The target was the tRNA threonylcarbamoyladenosine biosynthesis protein TsaE from Flavobacteriaceae.

Target sequence: MKRNFQLSQIQDVAKEVIRNSPNKVLCLYGDMGVGKTTLVKALVKELGAVDEANSPTFGLVNEYSDENNNPLAYHFDFYRLNDEMEALDMGFEDYLNSDAWLFIEWPEKISSLLPEDAVGVFLHFIEESTRSIELNVS

Starting minibinder sequence: SLFRRIPGMTPEEVEEAIARRERYIKFEFENLARLYGATTPEEKAPYDQKFRESFARFKARVAAILAAQ

This is the structural model for those sequences.
């Protein structure tokens, strides 16, 4: 999947991303302000999430759940992470073993911990409100 | 996770897992270089260095897991 889009189309992009992702672990690459968090909010909405909870221990992960309190997705933001071992300390590997979607911002902060089949989502600025998105699996 | 599976692997399986991880991390940083417009060898060098550092940390952790068996 590779596409240019306006930010106003982000919900349609999220639908296409979910449809084109062979795995539930999505690594979101892109510069600050490119739209990674906005895409995550669109993705969790597309999955049908109705509740959001922040992790009480670390504040690095938000949990999104359905109406029955079943986890649908976890949103990680590693921007402020200083050492990838901190991700192990928060139990990142246990999240990888869940059946939920994982949306990981700044995944390059934890490159040694990422699964080989994680979906790379690359967001790039084109113009003020235009982005490009590309999905790659290694 | 891969680290949890390492103790149950044969030496050949461990070597294959290390090779796959090397390819994955290299691919990640090559894509980051492309994403941020690095086109010359000089511009790409910092991404290659980050790949090597990340892969070195991964190998060190695998070695520590194997030594604890």
């Amino acid at each position: 999947m590779k596409r240019n889009f306006q930010l106003s189309q982000i919900q349609d992009v999220a639908k296409e991303v979910i449809r084109n992702s062979p795995n539930k672990v999505l690594c979101l690459y892109g510069d600050m302000g490119v739209g990674k968090t906005t895409l995550v909010k669109a993705l969790v909405k597309e999955l049908g999430a109705v509740d959001e909870a922040n992790s009480p221990t670390f504040g690095l992960v938000n949990e999104y759940s359905d109406e029955n309190n079943n986890p649908l997705a976890y949103h990680f933001d590693f921007y402020r992470l200083n050492d990838e071992m901190e991700a192990l300390d928060m139990g990142f590997e246990d999240y990888l073993n869940s059946d939920a979607w994982l949306f990981i911002e700044w995944p390059e902060k934890i490159s040694s911990l990422l699964p080989e089949d994680a979906v790379g989502v690359f967001l790039h600025f084109i113009e003020e409100s235009t982005r490009s998105i590309e999905l790659n699996v290694s | 996770s891969l680290f949890r599976r390492i103790p149950g692997m044969t030496p050949e399986e461990v070597e294959e897992a290390i090779a796959r991880r090397e390819r994955y991390i290299k691919f990640e940083f090559e894509n980051l270089a492309r994403l941020y417009g690095a086109t010359t060898p000089e511009e790409k060098a910092p991404y290659d260095q980050k790949f090597r550092e990340s892969f070195a940390r991964f190998k060190a952790r695998v070695a520590a897991i194997l030594a604890a068996q």

All structures and binding effects described here were predicted, and none was measured.

## Design 1: R21W

Tryptophan replaced R21 in the binder's second helix, and the design scored far below the starting sequence, which served as the first template. The arginine had hydrogen-bonded to the target backbone at S111 and L114. With tryptophan, the binder could not be placed reliably on the target, perhaps because a rigid indole fitted poorly against this stretch of backbone.

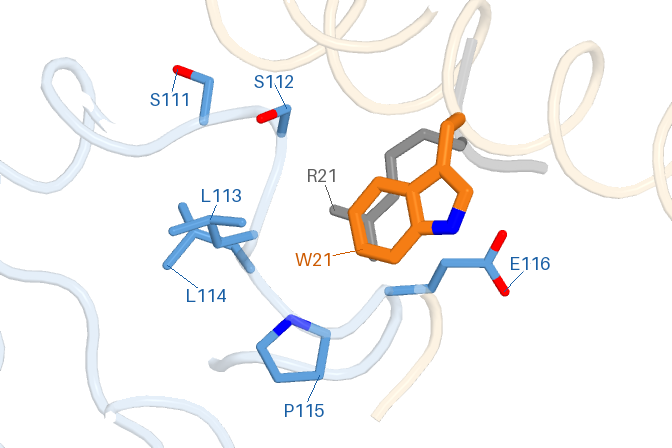
The R21W site, with the old side chain in gray, the new one in orange and target residues S111 to E116 in blue. In every panel, a dashed line is a polar contact in that particular model; the text counts only contacts that most of the models share.

## Design 2: R21Q

Glutamine at the same position outperformed the template in silico by a wide margin. Q21 kept the hydrogen bond to the backbone of target L114 and gave up the one to S111. Elsewhere, binder Y24 gained a hydrogen bond to target Y29 and packing against A118, while the backbone of binder S1 bonded to target N97. A neutral amide, smaller than arginine or tryptophan, may have satisfied the target backbone while letting the helix settle more favorably. R21Q was carried forward in the new template.

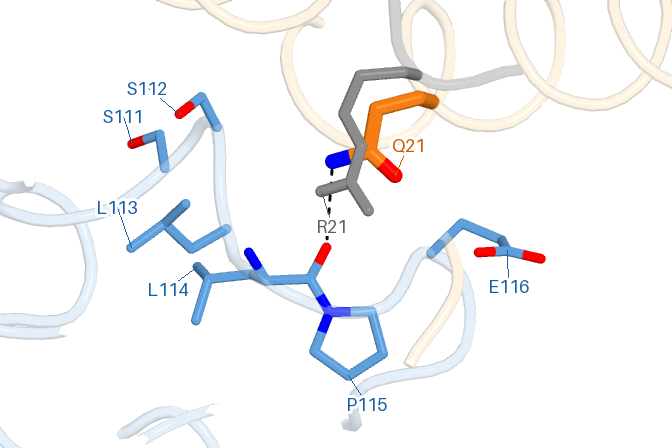
R21Q beside target residues S111 to E116.

## Design 3: N31M

The substitution N31M, farther along the second helix, scored far below the new template. N31 had rested against F122 on a target strand, whereas the methionine variant had no dependable binding geometry. Methionine often suits an aromatic neighbor, but this site may have needed a short polar group.

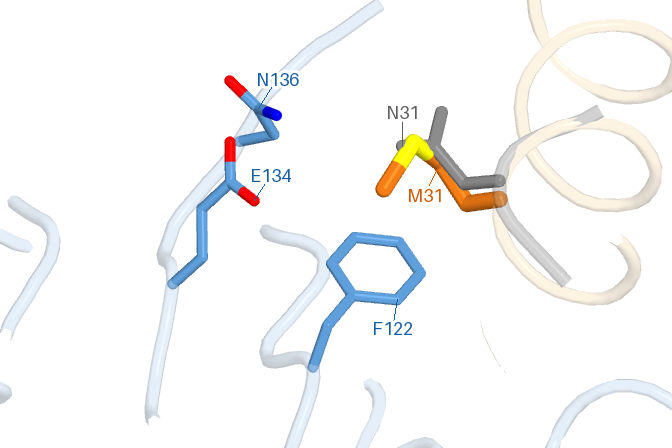
N31M overlaid on the template's pose, with target F122, E134 and N136.

## Design 4: E28F

With phenylalanine in place of E28 in the second helix, the design underperformed heavily in silico. The glutamate had hydrogen-bonded to target Y29, S111 and the backbone of E108. It had also packed against Y29 and E108, despite sharing the latter's negative charge. Phenylalanine removed that charge, yet no convincing complex emerged, suggesting that the ring was too bulky for the space.

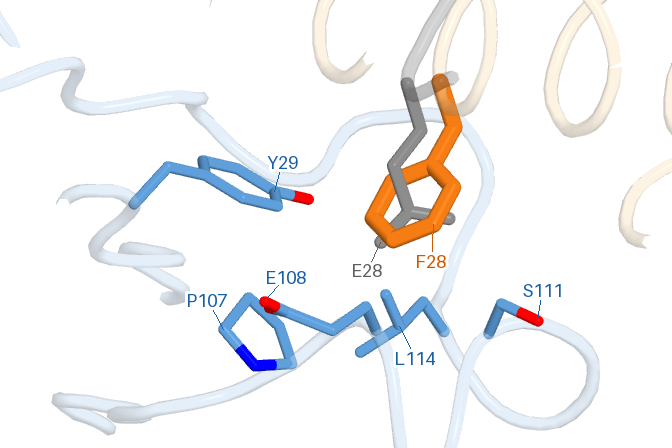
E28F among target Y29, P107, E108, S111 and L114.

## Design 5: R34I

Changing R34 of the second helix to isoleucine put the score far below the template's. The arginine had formed a salt bridge with E134 on a target strand, and after the substitution the binder's placement became uncertain. Isoleucine has neither the charge nor the reach to pair with that carboxylate, which probably contributed to the loss.

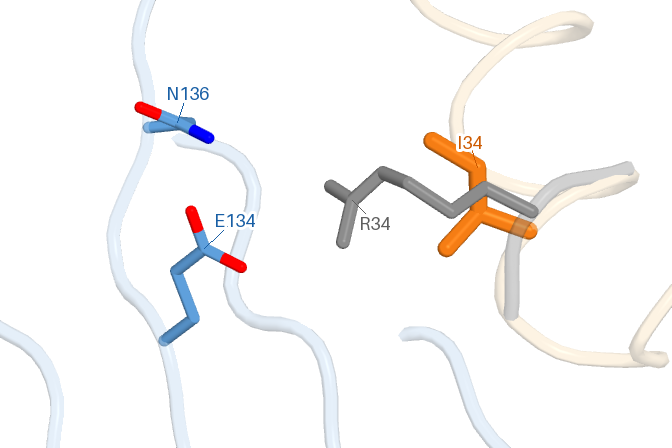
R34I superimposed on the template's pose, near target E134 and N136.

## Design 6: E28D

Shortening binder E28 to aspartate gave a design that scored far below the template. No trustworthy arrangement of the two chains was predicted. Aspartate plausibly fell short of the hydrogen bonds that glutamate had made to target Y29 and S111, while still bringing a negative charge toward E108. A chemically conservative substitution can thus keep a residue's cost and discard its benefit.

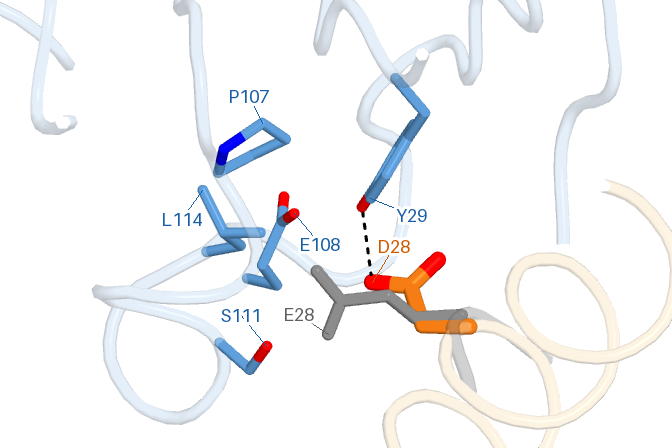
E28D with target Y29, E108 and S111.

## Design 7: N31V

Valine at binder position 31 greatly underperformed the template's asparagine in silico. The complex was too uncertain to show whether the contact with target F122 survived. Valine is close to asparagine in size, so excess length could not explain both this result and that of N31M. Loss of the amide was a likelier common cause, possibly compounded by valine's low helix propensity.

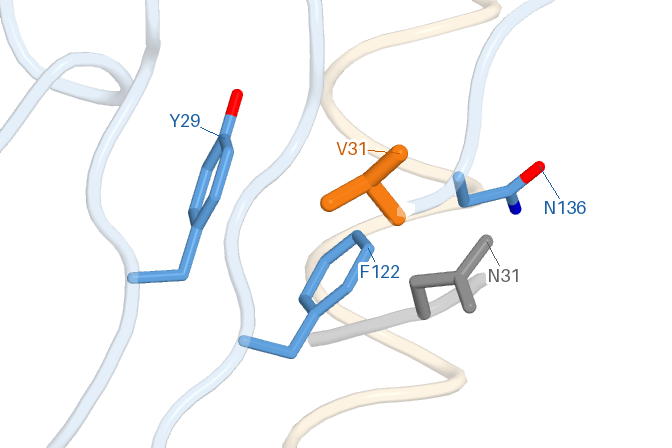
N31V near target Y29, F122 and N136.

## Design 8: L35V

The second-helix substitution L35V scored below the template. Leucine had spanned target Y29, F122 and H124, a patch of rings on the strands. Valine packed only against F122, although its backbone hydrogen-bonded to H124, and binder E28 lost its contacts with target E108. The shorter side chain apparently covered too little of the patch.

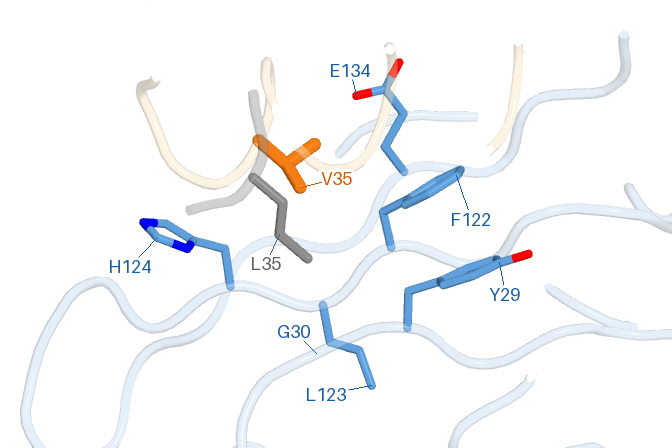
L35V facing target Y29, F122 and H124.

## Design 9: R4Y

Tyrosine replaced R4 in the first helix, and the design scored about level with the template. Packing against target E93 persisted, the salt bridge to D94 became a hydrogen bond, and binder F3 gained contact with E93. A neutral hydrogen-bond donor seemed to serve this acidic patch about as well as a positive charge. The template retained R4.

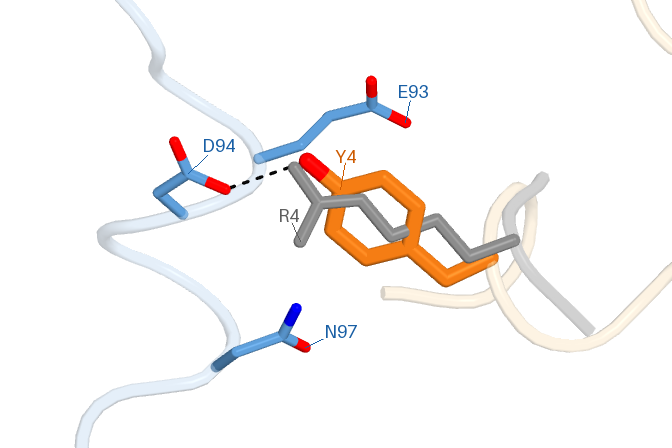
R4Y alongside target E93, D94 and N97.

## Design 10: F3M

The neighboring substitution F3M made no appreciable difference in silico. Phenylalanine had only grazed target E93, S112 and L113. Methionine settled against E93, and binder E28 no longer lay close to the like charge of target E108. Position 3 appeared too peripheral for this exchange of hydrophobic residues to matter, and F3 stayed.

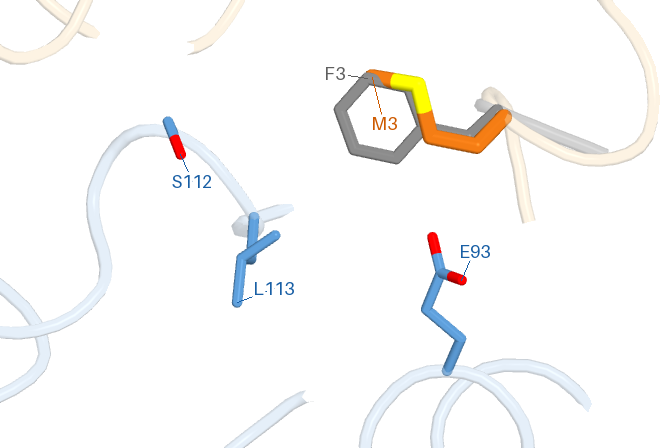
F3M with target E93, S112 and L113.

## Design 11: R61H

In the binder's third helix, R61H underperformed the template in silico. Arginine had made a salt bridge to target E84 and a hydrogen bond to S112, and histidine exchanged these for packing against M85. Among other shifts, binder E28 lost its bond to the backbone of target E108. Being shorter and mostly uncharged, histidine was probably unable to link the polar groups that arginine had reached.

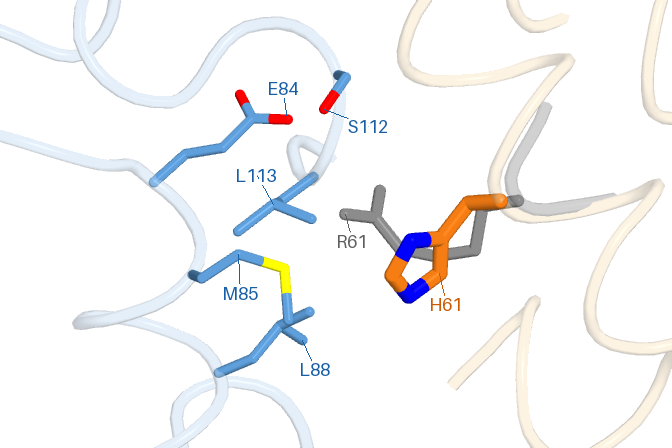
R61H near target E84, M85, L88 and S112.

## Design 12: L35F

Phenylalanine at binder position 35 scored below the template's leucine. The ring lay against target F122, L123 and H124 but no longer against Y29. Although the third helix gained contacts, binder Y24 lost its interactions with target Y29 and A118, and binder F27 parted from target F122. Taken with L35V, this suggested that leucine was large enough to cover the patch without disturbing its neighbors.

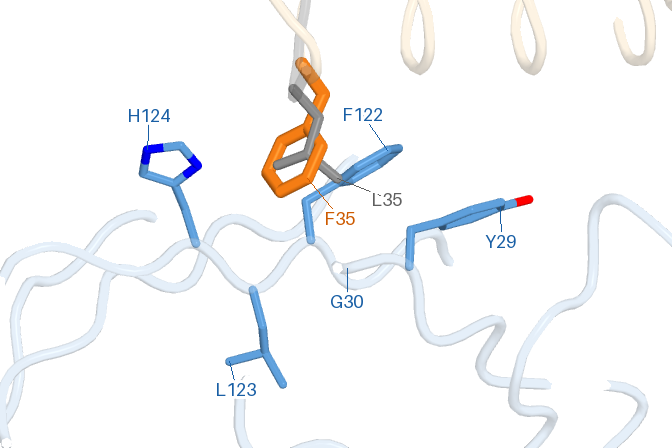
L35F and target Y29, F122, L123 and H124.

## Design 13: R57G

Replacing R57 in the third helix with glycine produced a design that underperformed in silico. The arginine had lain along target E84 and formed a salt bridge with it. Glycine made no lasting contact, and binder Y24 also lost its packing against target S138. The missing charge pair and glycine's tendency to loosen helices could each have contributed.

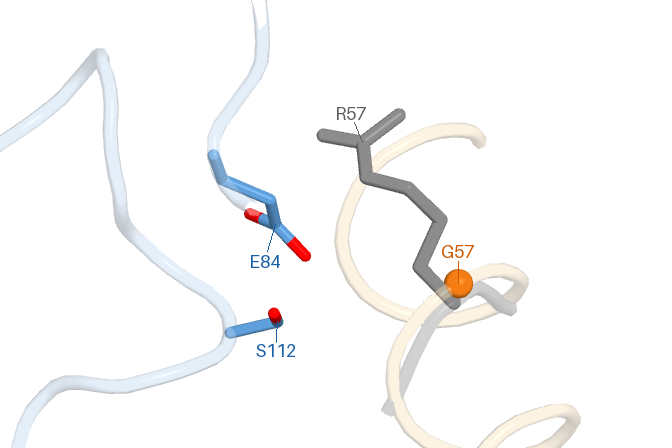
R57G with target E84 and S112.

## Design 14: Y24L

The substitution Y24L in the second helix scored far below the template. Tyrosine had hydrogen-bonded to target Y29 and nestled among L114, E116, A118 and S138, of which leucine reached only E116. Binder S1 lost its bonds to target E93 and N97, and binder F27 lost contact with target F122. A new hydrogen bond from binder Y36 to target D31 did not compensate. These widespread changes suggested that Y24 helped to position the whole binder.

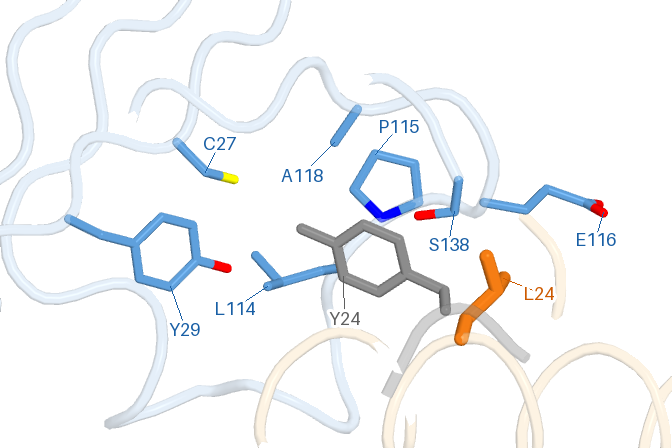
Y24L among target Y29, L114, E116, A118 and S138.

## Design 15: N31K

Lysine was substituted for binder N31, and the design underperformed severely in silico. Whereas asparagine had sat against target F122, the lysine variant had no well-defined position on the target. Methionine, valine and lysine had now all fared poorly, pointing to a preference for a small neutral amide, although the F122 contact alone did not explain such sensitivity.

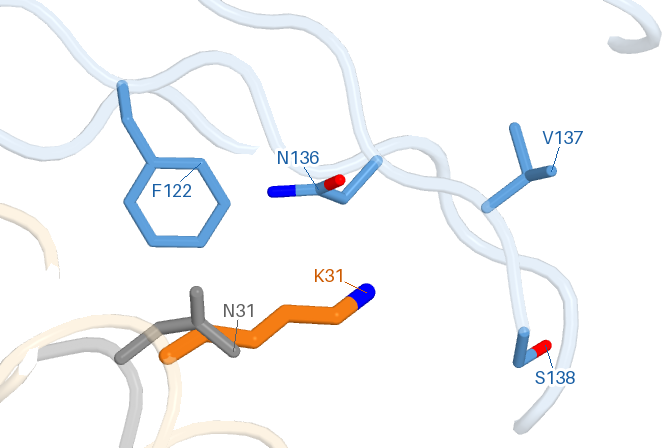
N31K beside target F122, N136, V137 and S138.

## Design 16: F29Y

Adding a hydroxyl to the binder's second helix through F29Y left the score far below the template's. Phenylalanine had packed against target E108 and S111. Tyrosine stayed against S111 and hydrogen-bonded to it, but both it and binder E28 lost contact with E108. Binder S54 and R61 gained contacts with target S112 and L88, respectively. Accommodating the hydroxyl may have shifted the helix, though the contacts did not fully account for the size of the drop.

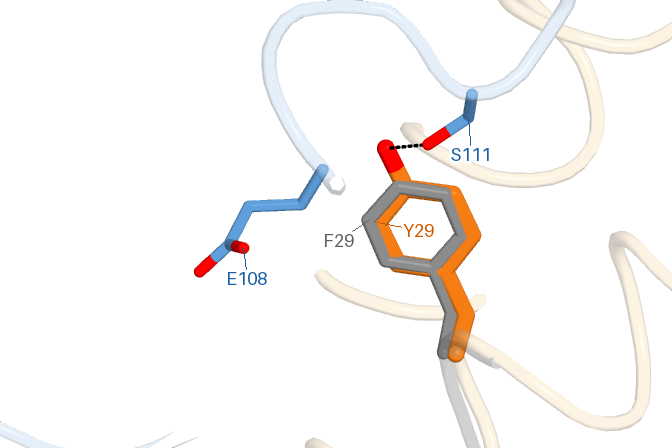
Binder substitution F29Y next to target E108 and S111.

## Design 17: E28L

With leucine at binder position 28, the design scored above the template. L28 packed against target Y29 and S111, giving up glutamate's hydrogen bonds but also removing the like charge beside E108. Binder N31 gained a hydrogen bond to target N136, and binder S54 bonded to target S111 and the backbone of S112. In exchange, binder Y24 lost its contacts with target Y29 and A118, and binder I25 left target S111.

Leucine probably relieved the repulsion that aspartate would have retained, without the bulk of phenylalanine. E28L joined R21Q in the template.

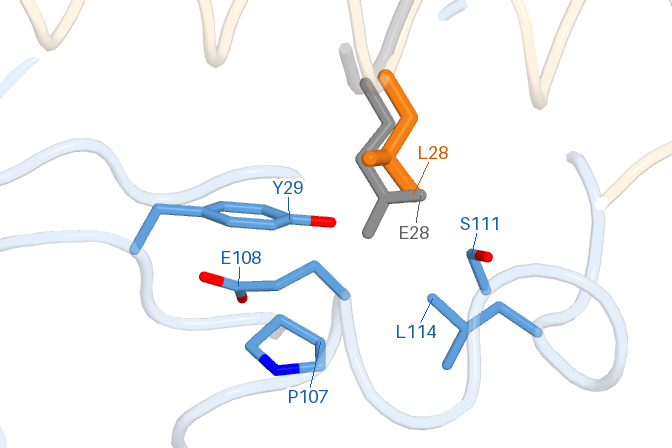
E28L with target Y29, P107, E108, S111 and L114.

## Design 18: Y24L in the R21Q/E28L template

Repeated in the updated template, Y24L underperformed by a large margin in silico. Here binder Y24 had packed against target L114, E116 and S138 with no hydrogen bond to Y29, yet replacing it still left no reliable complex. Tyrosine's value therefore seemed to lie largely in the reach and broad surface of its ring.

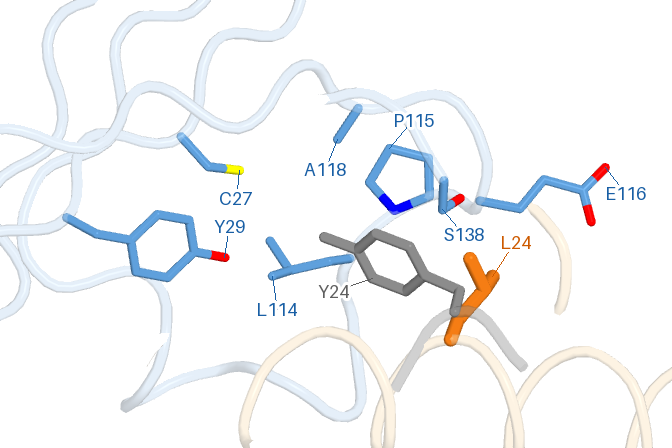
Y24L in the R21Q/E28L template, with target Y29, L114, E116 and S138.

## The final design and the target's preferences

The best design overall was design 17, R21Q/E28L, which scored far above the starting minibinder and had a confidently predicted interface.

Final sequence: SLFRRIPGMTPEEVEEAIARQERYIKFLFENLARLYGATTPEEKAPYDQKFRESFARFKARVAAILAAQ

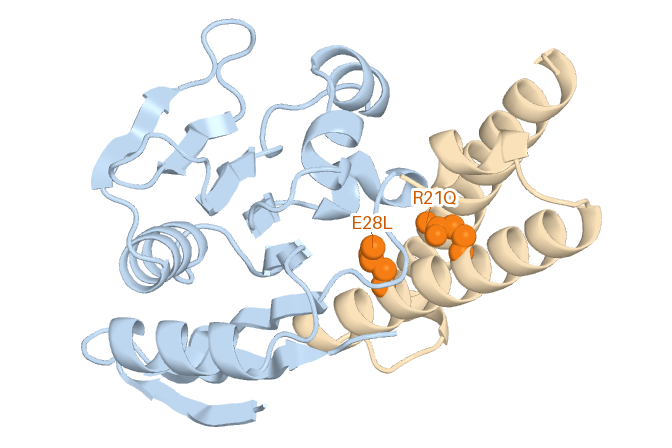
The whole final complex, with the target in pale blue, the binder in pale orange and the R21Q/E28L side chains as orange spheres.

The predictions favored an interface carried by the binder's second helix, with side chains closely matched to their sites. They preferred glutamine at position 21 to bond with the backbone of target L114, and tyrosine at 24 to cover L114, E116 and S138. Leucine suited position 28, against target Y29 and S111, and position 35, across Y29, F122 and H124. Phenylalanine at binder position 29 and asparagine at 31 were best retained. So was arginine at 34, although its salt bridge to target E134 was not among the final design's contacts.

On the third helix, the predictions favored arginines at 57 and 61 to pair with target E84, while positions 3 and 4 on the first helix each tolerated the substitution tried. They argued against bulky rings at binder positions 21, 28 and 35, shorter side chains at 24, 34, 35, 57 and 61, an added hydroxyl at 29, hydrophobic residues or lysine at 31, and a negative charge at 28 beside target E108.